# Side-chain recognition between a minibinder and a TetR family regulator

The target is a TetR family transcriptional regulator from Actinomycetes.

Target sequence: MASSRDRILDAYEDVLTIEGERYATLEAVATKAGVSKGGLLYHFPSKDRLAEALCERLLALAADDVEEMRRAPDGPARYYIRSSHYAGTPLDRTLVAVSRLQQSGDSHARSVIETVSANWLNLLHETLGDLDVARAVKLIGDGLYYSALHRALGGHATEAQQDNGLLAIIDRITAKSDATQ

Starting minibinder sequence: DDDDDDDDRKRILKAIAQQVFFDFYLDIADQAAKTSDPEKKKKYLEVLEELAELFKDAMKKLNGNDGGGDFSDVVDIVESFFPALMSPVFSVL

All structures and binding effects described here come from computational prediction rather than measurement.

## Step 1: I12L

The mutation I12L, in the binder's first helix, lowers predicted affinity. Leucine rests against target R172 and I173 just as isoleucine does. Elsewhere, binder I16 reaches target I169 and binder Q31 gains a hydrogen bond to target H156, while binder L93 leaves target H150. These mixed changes do not explain the decline. The starting design remains the incumbent, the best so far and the basis for the next step.

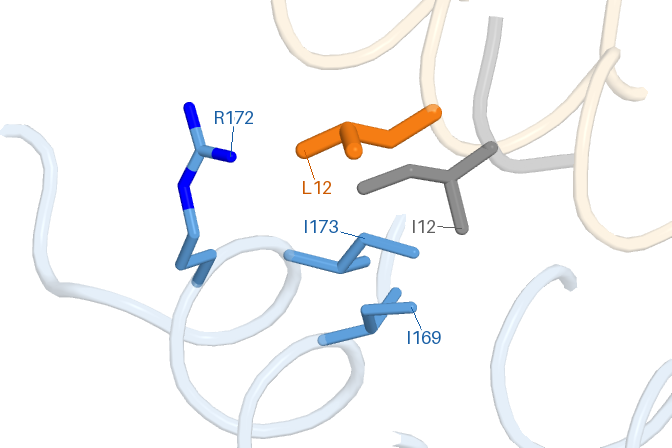
Binder mutation I12L, with the old side chain in gray, the new one in orange and target I169, R172 and I173 in blue. In every panel, a dashed line is a polar contact in that particular model; a bond that most other predictions lack is treated as absent in the text.

## Step 2: I28Y

With I28Y, farther along helix 1, computed binding holds level. Isoleucine only grazes target H150, whereas the tyrosine ring lies against it. Binder I12 also reaches target I169, but binder L93 loses its contact with H150. Gains and losses may cancel, and the mutation is not kept.

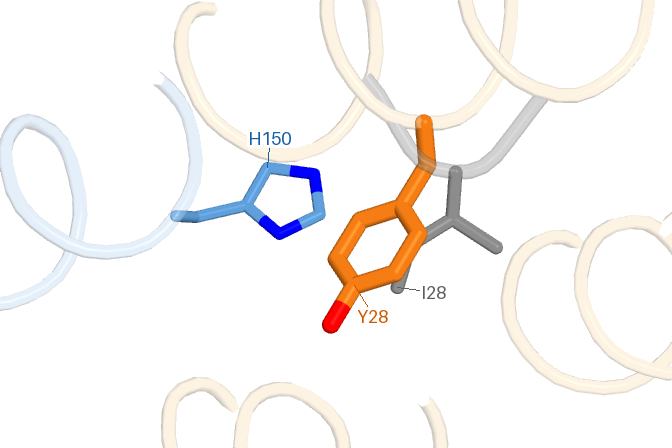
Binder mutation I28Y beside target H150.

## Step 3: V78L

V78L, in helix 3, makes a poorer predicted binder and is discarded. Both side chains meet target L139, so the contacts leave the result unexplained. One possibility is that compact valine already fits the available space and the longer leucine is harder to accommodate.

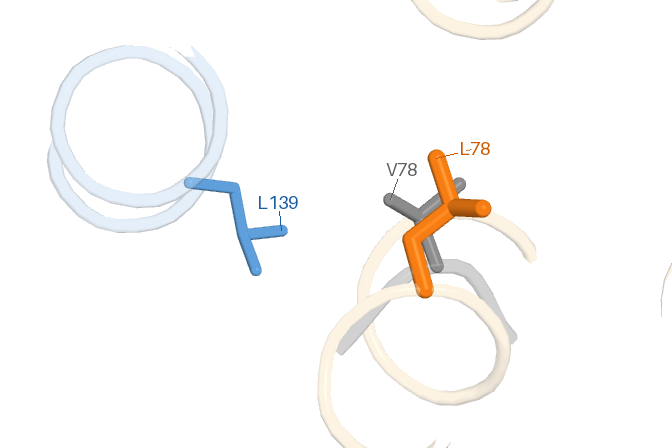
Binder mutation V78L beside target L139.

## Step 4: S91T

S91T, near the end of helix 3, leaves predicted affinity about where it was. Serine brushes target Q103, while threonine has no lasting contact with the target, and binder L93 slips off target H150. Position 91 appears peripheral, and the incumbent keeps its serine.

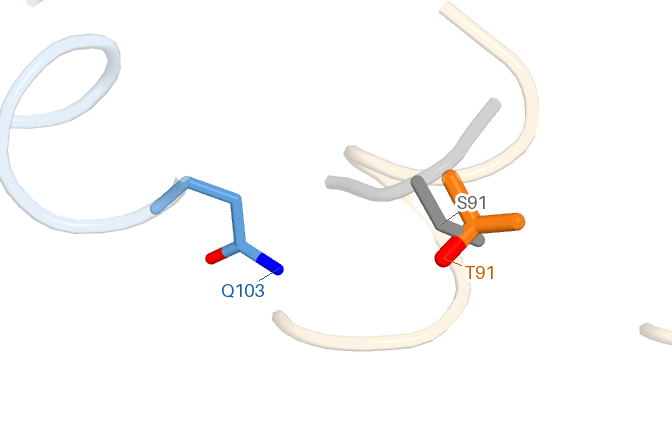
Binder mutation S91T near target Q103.

## Step 5: L93E

The mutation L93E, in the binder's terminal loop, ties with the incumbent by the score. Leucine's contact with target H150 gives way to a glancing approach of glutamate to target R100. The charges are complementary, but no salt bridge appears, perhaps because a chain end is too mobile to hold one. Leucine stays.

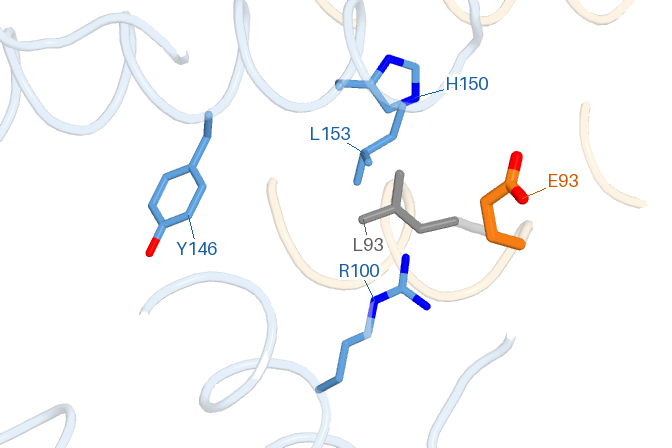
Binder mutation L93E with target R100, Y146, H150 and L153.

## Step 6: S87Y

A design carrying S87Y in helix 3 is predicted to bind about as tightly as the incumbent. Serine scarcely reaches target Q103, and tyrosine settles against it. Covering this polar side chain seems to earn little, and the mutation is set aside.

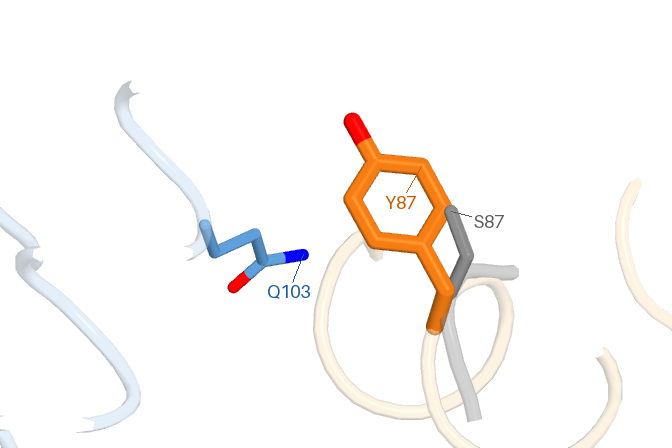
Binder mutation S87Y beside target Q103.

## Step 7: S87A

At the same position, S87A makes no appreciable difference to computed binding. Alanine gives up serine's faint contact with target Q103, and binder L93 parts from target H150. Since small, polar and aromatic residues fare alike, position 87 probably contributes little. Serine is retained.

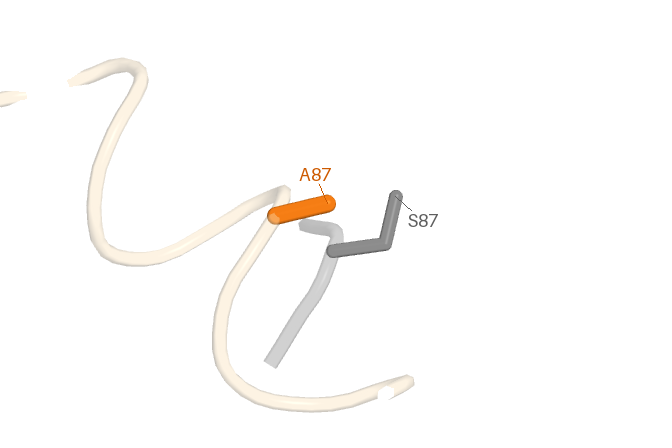
Binder mutation S87A, with no target residue near enough to be drawn.

## Step 8: I28L

Predicted affinity is essentially unchanged by I28L in helix 1. Leucine makes fuller contact with target H150 than isoleucine does, but binder F24 loses target Y146 and binder L93 loses H150. As with tyrosine here, packing seems to be redistributed without net benefit, and the incumbent stands.

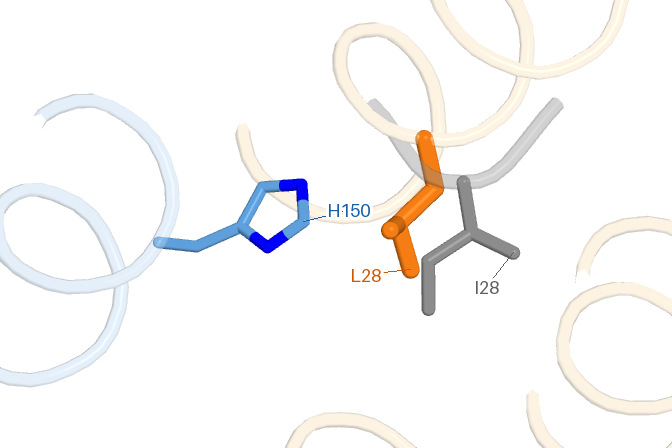
Binder mutation I28L beside target H150.

## Step 9: F82M

With F82M in helix 3, computed binding goes up. Phenylalanine and methionine both lie against target L139, so no new partner accounts for the gain. A plausible reading is that methionine, still hydrophobic but slender and flexible, follows this surface better than a rigid ring does. The F82M design becomes the incumbent.

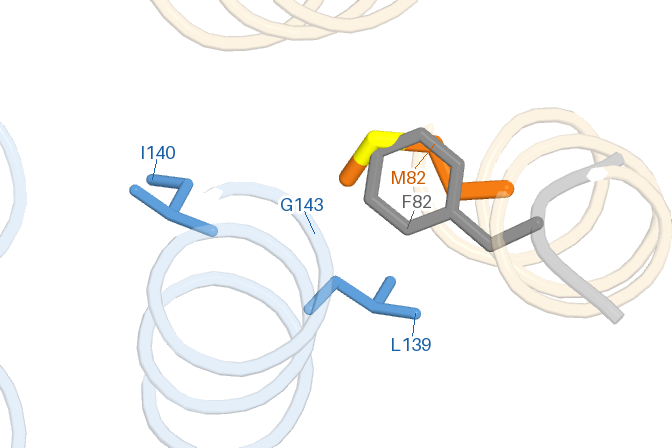
Binder mutation F82M with target L139, I140 and G143.

## Step 10: V20I

Adding V20I in helix 1 gives a design predicted to bind more tightly. Valine meets only target G143, whereas isoleucine also reaches target I140 and L144. Glycine has no side chain and can leave a hollow on a helix face, so the extra methyl group probably helps fill one and engage its hydrophobic rim.

Elsewhere, binder Q31, L85 and M86 gain packing against target H156, Y146 and L149, respectively. Binder D27 no longer presses against target H150, nor binder F90 against L149. The new incumbent carries both F82M and V20I.

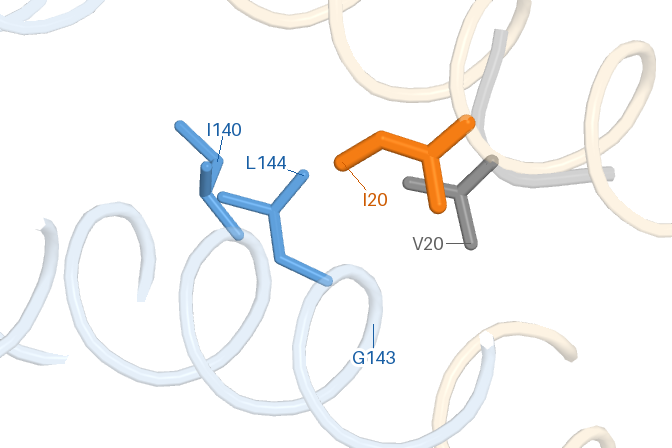
Binder mutation V20I with target I140, G143 and L144.

## Step 11: I12L

I12L, now made in helix 1 of the double mutant, leaves predicted affinity steady. Leucine keeps isoleucine's contacts with target R172 and I173 and adds target I169, while binder I16 shifts from I169 to target L166. The same mutation is unfavorable in step 1, which suggests that its effect depends on the surrounding sequence. It helps in neither setting, and isoleucine stays.

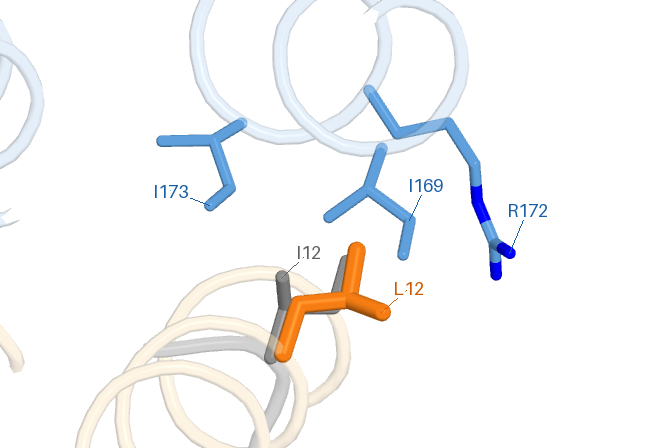
Binder mutation I12L with target I169, R172 and I173.

## Step 12: M82Y

With M82Y in helix 3, predicted affinity falls steeply. In the incumbent, methionine sits against target L139 and G143. Tyrosine keeps both, adds target D142 and forms a hydrogen bond to the backbone of L139. However, binder V75 and P83 lose their packing with target D132 and L139, respectively, and the hydrogen bond from binder Q31 to target H156 disappears.

The rigid ring may push neighboring residues out of place, and burying its hydroxyl may cost more than the new bond repays. Both aromatic residues tried here trail methionine, which is retained.

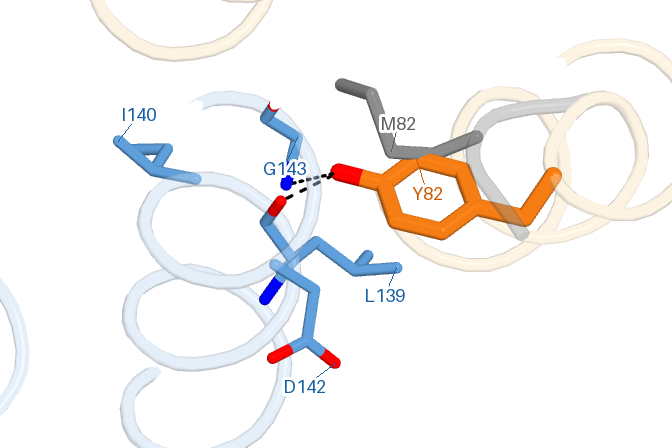
Binder mutation M82Y with target L139, I140, D142 and G143.

## Step 13: V89I

V89I, late in helix 3, is neither superior nor inferior by the score. Isoleucine preserves valine's contacts with target L149 and H150 and extends to target Y146. The substitution that helps at position 20 is neutral here, possibly because there is no comparable hollow to fill. Valine stays.

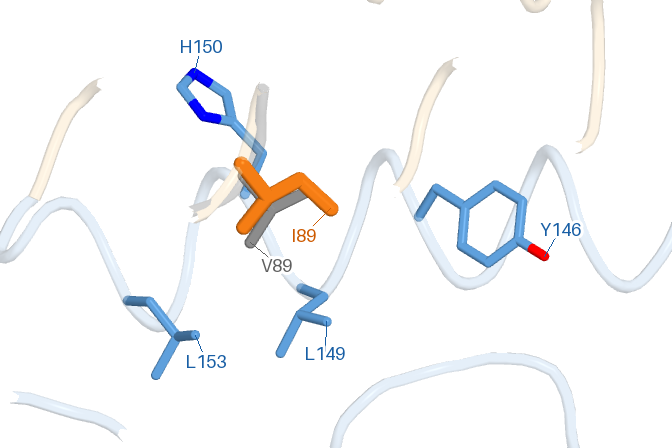
Binder mutation V89I with target Y146, L149, H150 and L153.

## Step 14: I28V

Computed binding hardly moves with I28V in helix 1. Isoleucine lies against target H150 in this incumbent, and so does the smaller valine, although binder Q31 loses its packing with target H156. Together with the tyrosine and leucine results, this suggests a position tolerant of size. The incumbent is unchanged.

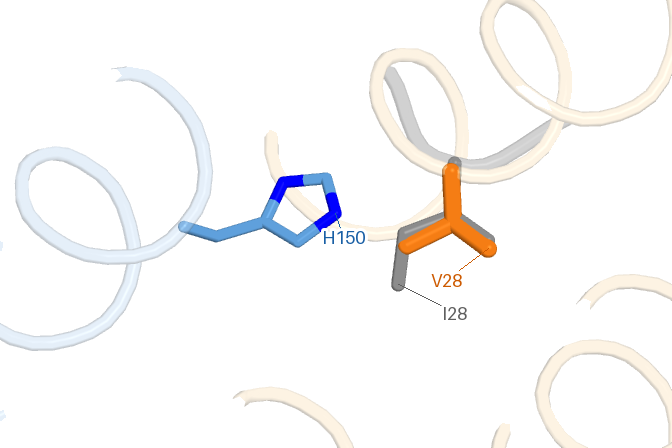
Binder mutation I28V beside target H150.

## Step 15: F71Y

The helix 3 mutation F71Y is inferior by the score and is dropped. Either ring contacts target D132 and V133, and binder D27 gains a contact with target R151, so the contacts offer no clear cause. The added hydroxyl may be partly shielded from water without finding a hydrogen-bond partner.

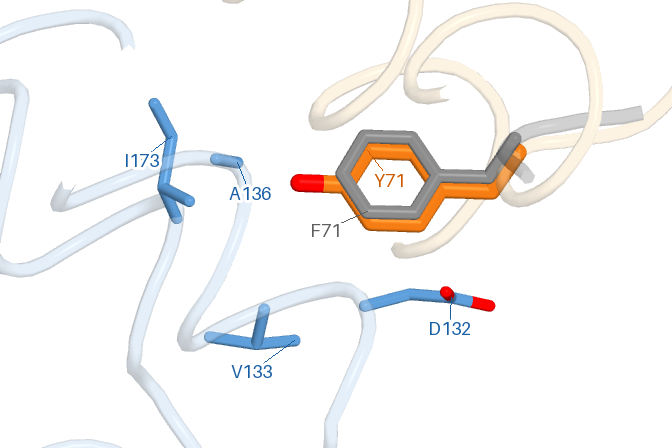
Binder mutation F71Y with target D132, V133, A136 and I173.

## Step 16: D8L

D8L, early in helix 1, yields a comparable predicted binder. Aspartate forms a salt bridge with target R172, which leucine merely skims. Ion pairs exposed to water often contribute little net energy, which may be why this one is dispensable. The incumbent keeps aspartate.

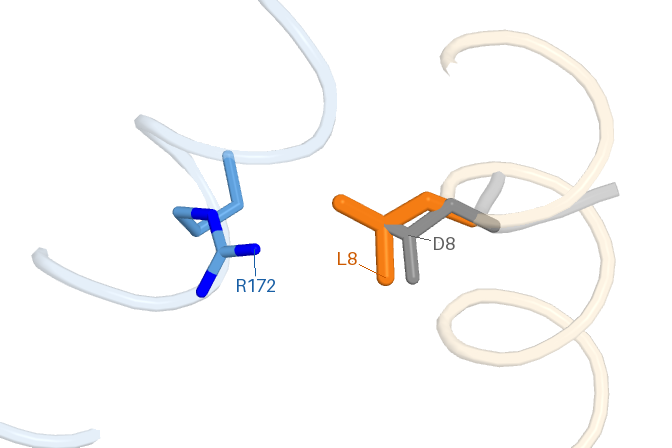
Binder mutation D8L beside target R172.

## Step 17: I20M

With I20M in helix 1, the design is predicted to bind more weakly. Methionine retains target G143 but loses isoleucine's contacts with target I140 and L144. Binder M82 shifts from G143 to target D142 and Y146, binder V75 leaves target D132, and binder Q31 loses its hydrogen bond to target H156.

Valine appears too short for this site, and unbranched methionine poorly shaped to span it. Isoleucine is retained.

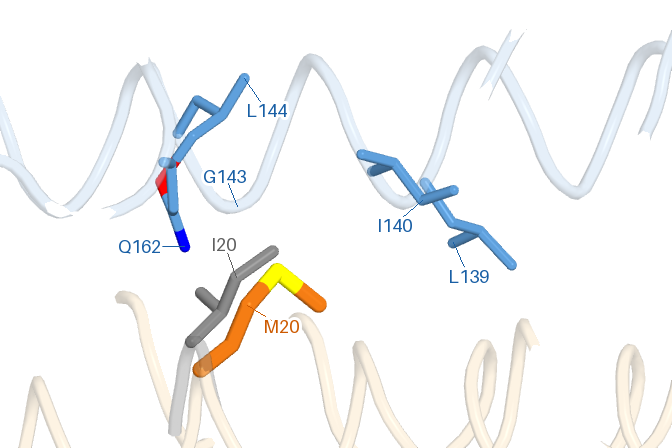
Binder mutation I20M with target L139, I140, G143, L144 and Q162.

## The resulting design

The best design overall is the incumbent from step 10, carrying F82M and V20I. It is a far better predicted binder than the starting design, and its interface is modelled with confidence.

Final minibinder sequence: DDDDDDDDRKRILKAIAQQIFFDFYLDIADQAAKTSDPEKKKKYLEVLEELAELFKDAMKKLNGNDGGGDFSDVVDIVESFMPALMSPVFSVL

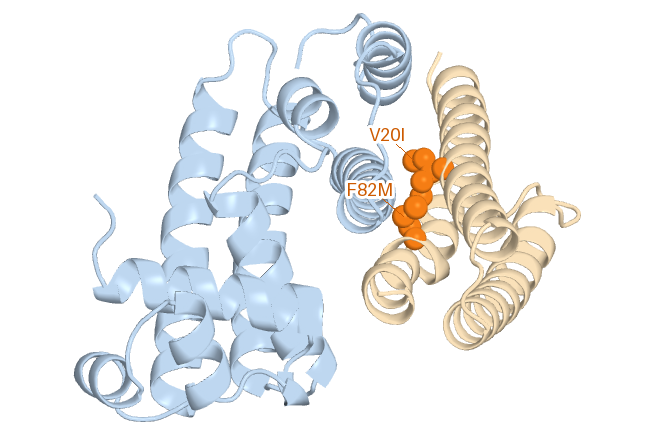
The whole final complex, with the target in pale blue, the binder in pale orange and the side chains introduced by V20I and F82M as orange spheres.

## What this target wants from a binder

The predictions favor closely fitted, nonaromatic hydrophobic side chains around target L139, I140, G143 and L144. Among the residues tried, the binder does best with isoleucine at 20, methionine at 82 and valine at 78. Binder L13 and I16, both untested, extend this core over I140. Beside it, binder I12 meets target R172 and I173, and binder F71 covers target D132 and V133.

In the final model, binder F24, L85, M86 and V89 continue the hydrophobic packing along target Y146 to H150, and binder F90 rests among target V96, S99, R100 and Q103. Polar links include salt bridges from binder D76 and E79 to target R135. Binder S72, D27 and Q31 form hydrogen bonds with target D132, H150 and H156, respectively, and binder R9 with the backbone of target I173 and A175. Of these binder residues only V89 is varied, so the importance of the rest is inferred from structure.

Binder positions 8, 28, 87, 89, 91 and 93 tolerate the mutations tried without predicted gain. The predictions disfavor aromatic rings at 82, especially tyrosine, as well as valine or methionine at 20, leucine at 78 and tyrosine at 71; leucine at 12 is neutral at best. Overall, they favor a better fit at the hydrophobic center over extra contacts at the edge.